# Mutating a minibinder against the ascorbate-specific PTS system EIIA component from Bacillales

Target sequence: MNRRVLEKQAILLDVTAKDWEHAVRICGEILVKTGKVDPTYVDAMIRNIHELGPYILIAPGVAMPHARPEDGVIQEGISVVVLKEEVAFKPGKEFKVLIGLAALNSESHIDILQKIAEVICKEDSIERLENATGYEEILHLFNEKEE

Starting binder: NEEESEKIRRELKKLRKQLREVLKDLEFQKAKFEAALSSEDDDEKEWKIELLEFQIKFNKIMIEILKKDLKKLEAEQ

This is the structural model for those sequences.
Amino acid sequence: MNRRVLEKQAILLDVTAKDWEHAVRICGEILVKTGKVDPTYVDAMIRNIHELGPYILIAPGVAMPHARPEDGVIQEGISVVVLKEEVAFKPGKEFKVLIGLAALNSESHIDILQKIAEVICKEDSIERLENATGYEEILHLFNEKEE
Amino acid sequence: NEEESEKIRRELKKLRKQLREVLKDLEFQKAKFEAALSSEDDDEKEWKIELLEFQIKFNKIMIEILKKDLKKLEAEQ
Repeated sequence: MNRRVLEKQAILLDVTAKDWEHAVRICGEILVKTGKVDPTYVDAMIRNIHELGPYILIAPGVAMPHARPEDGVIQEGISVVVLKEEVAFKPGKEFKVLIGLAALNSESHIDILQKIAEVICKEDSIERLENATGYEEILHLFNEKEE
Repeated sequence: NEEESEKIRRELKKLRKQLREVLKDLEFQKAKFEAALSSEDDDEKEWKIELLEFQIKFNKIMIEILKKDLKKLEAEQ
């Protein structure tokens, strides 16, 4: 990977959200602010969950909100939001960590998916994400070149 | 030592459980993909198929990582 997967500005910790829709909006708005997506992408993420259900849960406690490249991706990137309290799509479908994803093309960007999967599958990474008290810990988990 | 052996056992249990859950999710997603392909509603079909393909790809990546880690840890037992 030539670039950093995650920027400091794309991390929010100790976030209070009213419900899952609010949490997903916070996560998506970070992608807007960091120049990764159009505001329409955030609306698409939420519409997709309403239509397909909570397909964005990729591991226990972890959601990866995303939409299609044509829904408004400008450039690749991720956002990371750690909530103060978990929220639920419905009973049994709770999450405390959100990884917002902007991907341009599924074939050309396997590397970003690979990196996210490696972090999620790594021993104790989800617990470390959930309990993170500083952005440095999050950056360490996602950026092999940061050190 | 005994402490290290117990640590390996706990991690093997976690990995096996995690792999089972992702495999279950993959089968569910494949079933939804097949249902979407047989739908006659053409306007809603394409975007749903695209999202399902994406999720299937991600779960396959996770499965490969978990299988590799499981094999490695099993060799240490």

All structures and outcomes here are computed predictions, not laboratory measurements.

Step 1. W47E+F54M+M62F alters the binder's helix 2, where W47 lies against target N48, E51, L52 and R68, F54 against target H66, L101 and L113, and M62 against target A117, I120 and C121. The variant ranks worse than the starting design, which remains the reference. E47 keeps only R68 and sits near target E51 and D71, so lost packing and charge repulsion are plausible causes. M54 also trades L101 for H109, and F62 loses A117.

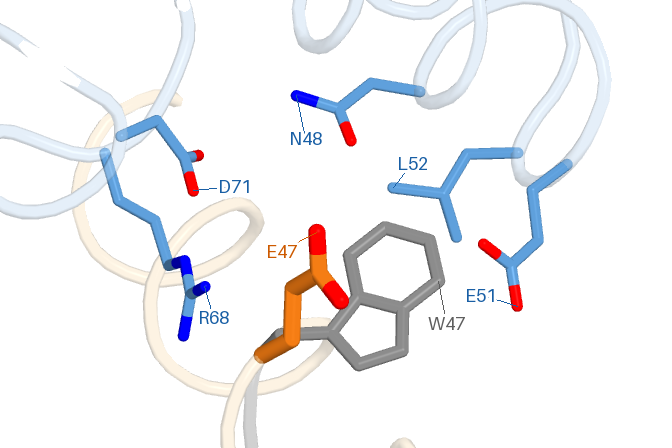
W47E with target N48, E51, L52, R68 and D71; close-ups show the old side chain gray, the new one orange and the target blue. Here and below, any dashes link polar atoms that lie close in one sampled model; the description keeps to bonds found in a majority of the models.

Step 2. E11R reverses a helix 1 charge that rests against target E123. The mutant is predicted to bind better and becomes the reference. R11 still touches E123 and hydrogen-bonds to the target C121 backbone. Relieving repulsion between neighboring glutamates probably helps.

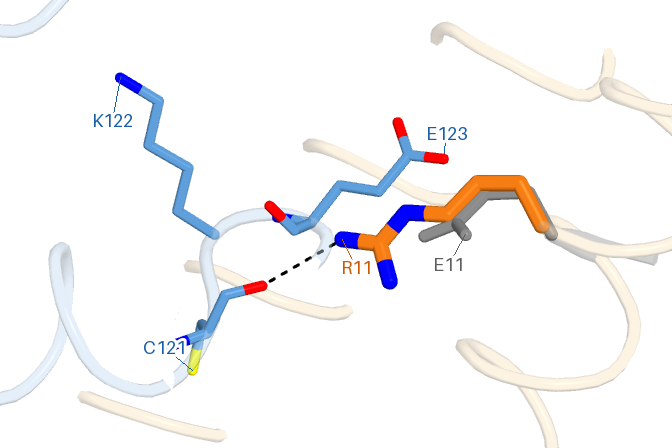
E11R beside target C121, K122 and E123.

Step 3. E21D+L51A shortens E21 in helix 1, which grazes target P60, and L51 in helix 2, which contacts target N48, L52, A67 and R68. The ranking hardly moves, and the reference stays. D21 makes no stable contact and A51 touches only target Y55, suggesting that the leucine's packing is dispensable.

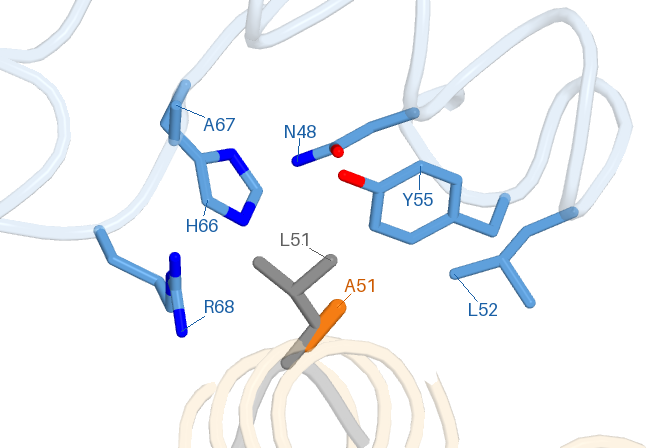
L51A among target N48, L52, Y55, H66, A67 and R68.

Step 4. R11Q+F54L replaces the arginine beside target C121 and E123 and the ring against target H66, L101 and L113. The pair is predicted to be tolerated, without displacing the reference. Q11 hydrogen-bonds to E123 and L54 keeps the ring's partners, so each seems an adequate substitute.

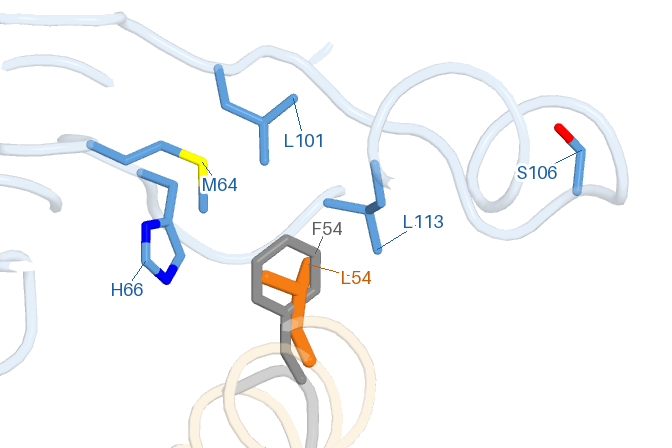
F54L with target M64, H66, L101, S106 and L113.

Step 5. K32Y+K48F puts aromatics in place of lysines flanking target L52: K32 brushes it from helix 1, and K48 rests on it from helix 2. Predicted binding is worse, and both are dropped. Y32 finds no lasting partner while F48 still touches L52, leaving the decline without a clear explanation.

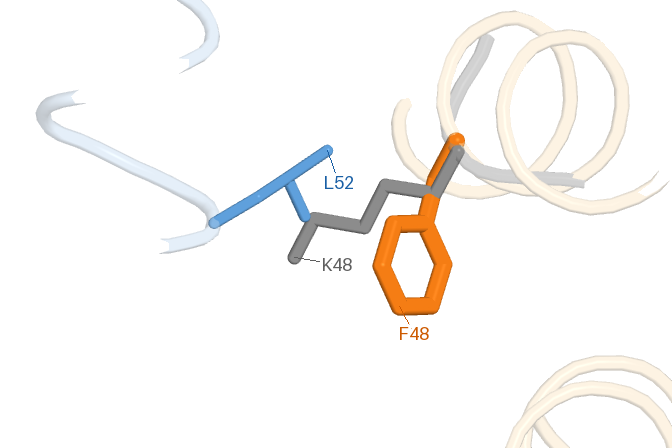
K48F next to target L52.

Step 6. E21Y+L51E revisits the binder positions near target P60 and against target N48, L52, A67 and R68. The result ranks level with the reference and is not kept. Y21 covers target A59 and P60, while binder E51 hydrogen-bonds to target Y55, H66 and the R68 backbone. These bonds may only repay the cost of shielding a charge from water.

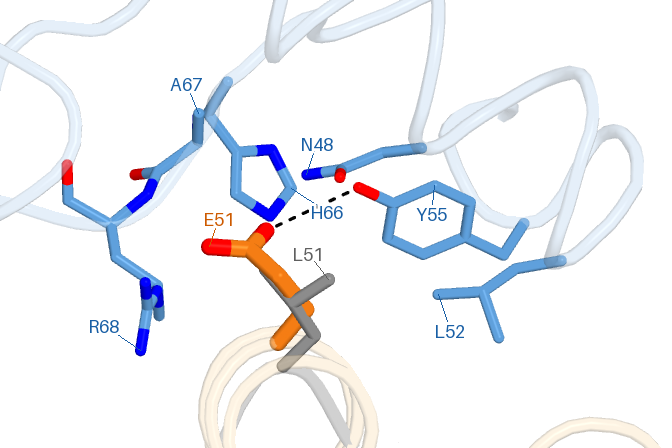
L51E among target N48, L52, Y55, H66, A67 and R68.

Step 7. F58Q replaces a helix 2 ring seated among target I58, M64, L113, I116 and A117. The mutant is predicted to bind far worse and is discarded. Q58 reaches only M64. A smaller, polar amide apparently cannot fill this hydrophobic pocket.

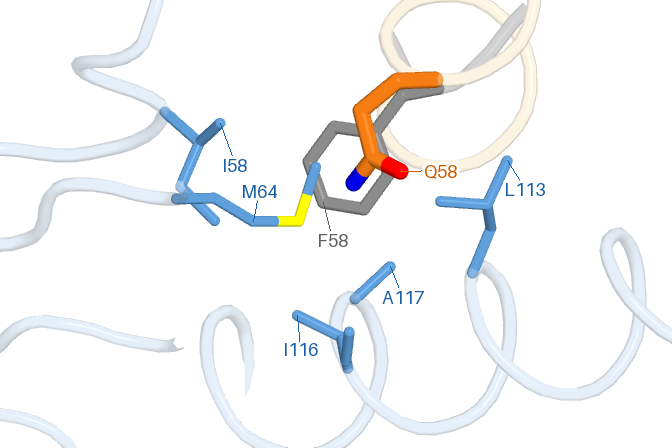
F58Q with target I58, M64, L113, I116 and A117.

Step 8. K32Y+F54T+K57N changes the binder's contacts with target L52 (from K32), H66, L101 and L113 (from F54), and I110 (from K57). The combination is predicted to be neutral, so the reference stands. Y32 lies on L52, T54 keeps only H66, and N57 loses contact. Binder Q55 gains a hydrogen bond to the target Y55 backbone, perhaps compensating. Position 54 seems not to require a ring.

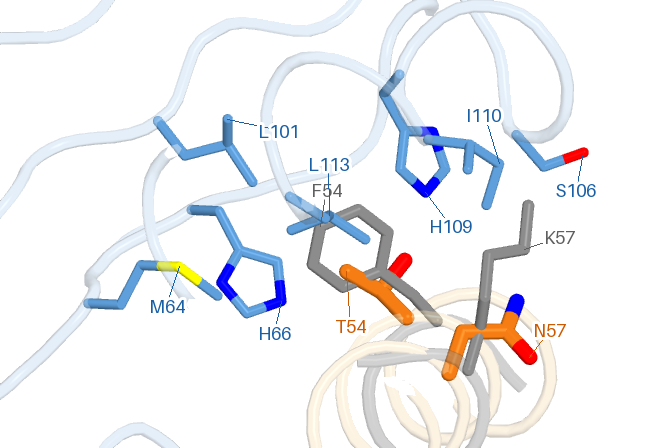
F54T+K57N with target M64, H66, L101, S106, H109, I110 and L113.

Step 9. F58I+D69Y alters the ring in the target's M64/L113 pocket and a helix 2 aspartate with no stable partner. The variant ranks far worse and is set aside. Binder I58 retains M64 and L113 but loses target I58, I116 and A117, while Y69 reaches target C121. Isoleucine is probably too short for the pocket, though it is not tested alone.

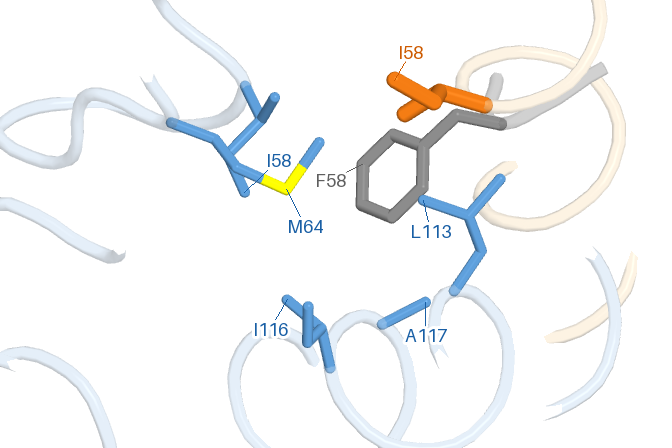
F58I with target I58, M64, L113, I116 and A117.

Step 10. Q18L+F54L replaces a helix 1 glutamine skimming target I120 and C121, and the ring on target H66, L101 and L113. The pair is predicted to be advantageous and forms the new reference. L18 lightly touches target A59 and P60, L54 trades L101 for H109, and binder R11 swaps its backbone bond for a salt bridge with target E123. F54L brought no gain in step 4, which hints at the hydrophobic L18, but R11Q complicates that comparison.

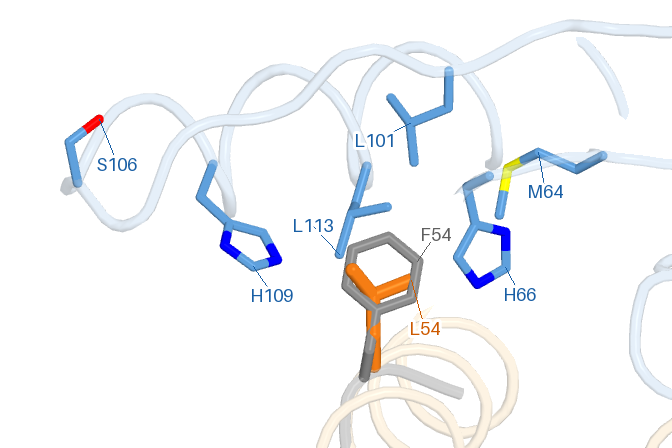
F54L with target M64, H66, L101, S106, H109 and L113.

Step 11. L51I+L54H+I61W changes helix 2, where L51 meets target N48, L52, A67 and R68, L54 meets target H66, H109 and L113, and I61 meets target L113 and Q114. Together they are predicted to be severely damaging, and none is kept. I51 trades N48 for Y55, H54 holds only H109, and W61 touches I110 and Q114. Uncovering target L113 from both sides may account for the loss.

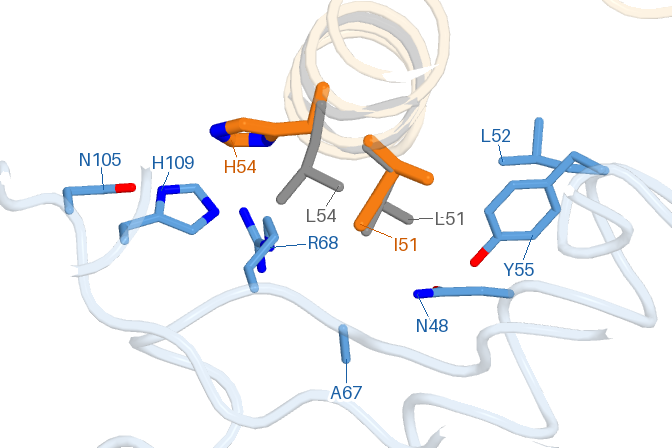
L51I+L54H with target N48, L52, Y55, A67, R68, N105 and H109.

Step 12. E50Q+F58Q+I61V replaces a helix 2 glutamate salt-bridged to target R68, the pocket phenylalanine, and the isoleucine on target L113 and Q114. This ranks far below the reference, which stays. Q50 loses the bridge, Q58 touches just M64 and L113, and V61 only Q114. Given step 7, F58Q could suffice to explain the drop.

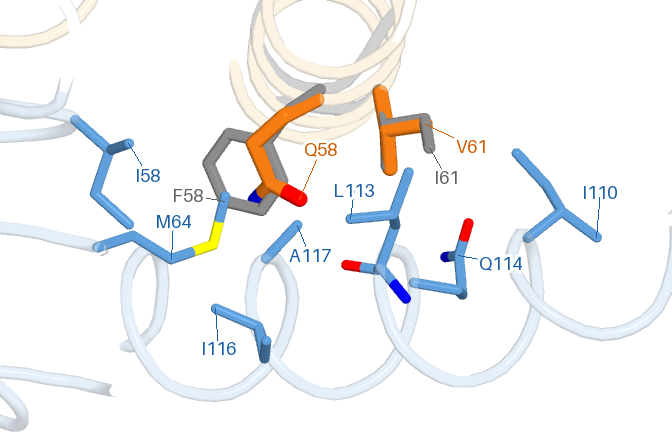
F58Q+I61V with target I58, M64, I110, L113, Q114, I116 and A117.

Step 13. R11L+E50R+L54M replaces the binder residues bridging to target E123 and R68, plus the leucine on target H66, H109 and L113. The variant is predicted to bind worse and is dropped. Both bridges disappear and M54 keeps only H66. R50 pairs with target E70 and hydrogen-bonds to target N105, apparently too little to compensate.

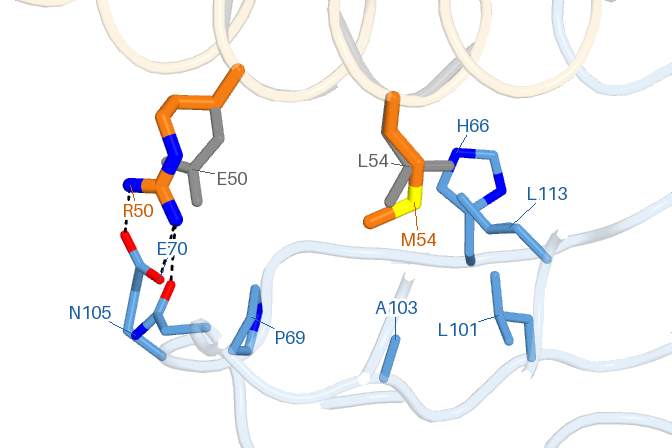
L54M+E50R with target H66, P69, E70, L101, A103, N105 and L113.

Step 14. E50D shortens the acid that pairs with target R68 and lies near target E70. The ranking is essentially unchanged, as is the reference. D50 keeps the salt bridge without crowding E70, suggesting that either acid serves.

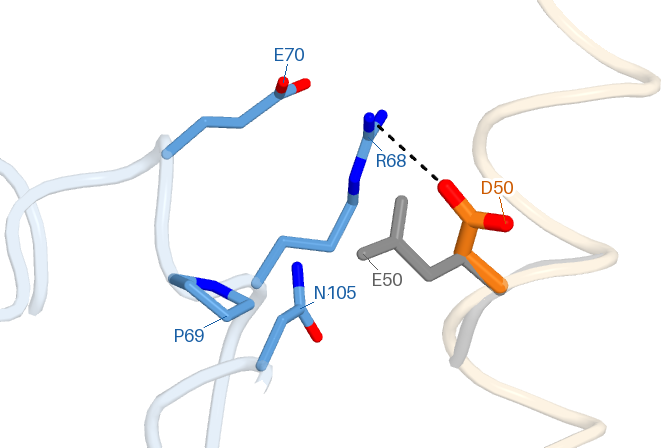
E50D near target R68, P69, E70 and N105.

Step 15. K32R replaces a lysine that, in the current reference, hydrogen-bonds to the target L52 backbone. The mutation is predicted to be tolerated but is not adopted. R32 repeats that bond and adds packing on L52, apparently of little value.

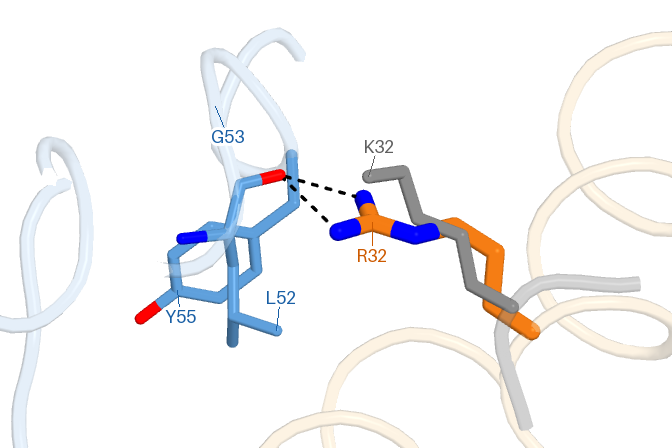
K32R beside target L52, G53 and Y55.

Step 16. F58I+I61V+I65L changes the pocket ring, the isoleucine on target L113 and Q114, and the one on target A117, E118 and C121. Predicted binding is much worse, so the reference holds. Binder I58 touches only M64 and L113, V61 only Q114, and L65 only A117. Thinner packing along this target helix is the likely cause.

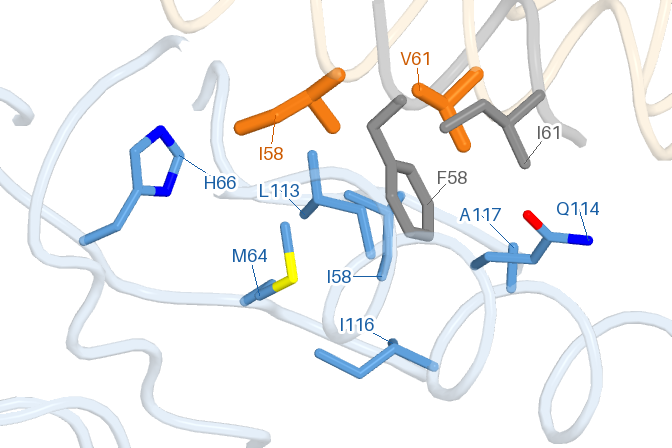
F58I+I61V with target I58, M64, H66, L113, Q114, I116 and A117.

Step 17. L15K+E21F+D69K replaces L15 in helix 1, which has no stable partner, and E21 and D69, which graze target P60 and C121 respectively. The variant ranks better and becomes the reference. K15 forms a salt bridge with target E123, F21 covers target I58, A59 and P60, and K69 rests on C121 and pairs with target E146. Charge complementarity and nonpolar packing may both contribute, but their shares cannot be separated.

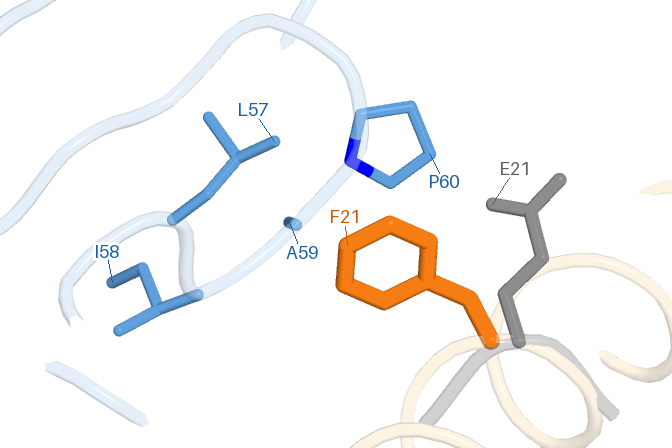
E21F with target L57, I58, A59 and P60.

The best design carries E11R+L15K+Q18L+E21F+F54L+D69K. It ranks far better than the start, and its interface is predicted with confidence.

Final binder: NEEESEKIRRRLKKKRKLLRFVLKDLEFQKAKFEAALSSEDDDEKEWKIELLELQIKFNKIMIEILKKKLKKLEAEQ

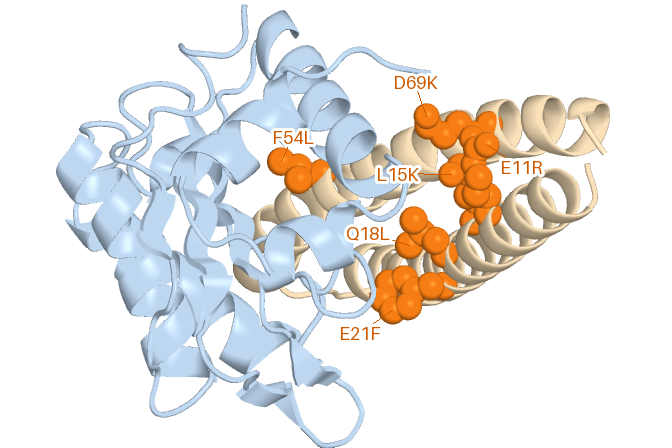
The final complex, with the target pale blue, the binder pale orange and side chains that differ from the start as orange spheres.

The predictions favor a hydrophobic helix 2 face anchored by F58 in the pocket of target I58, M64, L113, I116 and A117. Every variant lacking that ring ranks far worse. Binder I61, M62 and I65 extend the packing from target L113 to C121, and W47 covers target L52 and R68. These appear worth keeping, although they were changed only in combinations.

Around that core, the predictions favor positive side chains facing target E123, D124 and E146 (binder R11, K14, K15 and K69), and nonpolar ones at binder 18 and 21 over the target's I58–P60 loop. Only E11R shows a gain in isolation, and glutamine may also serve there. Binder 50 accepts either acid opposite target R68, while 32, 51 and 54 allow some variety, with leucine at 54 in the best design.

The changes to avoid are a smaller or polar residue at binder 58, an acid at 11 and probably at 47, and combinations that strip packing from target L113.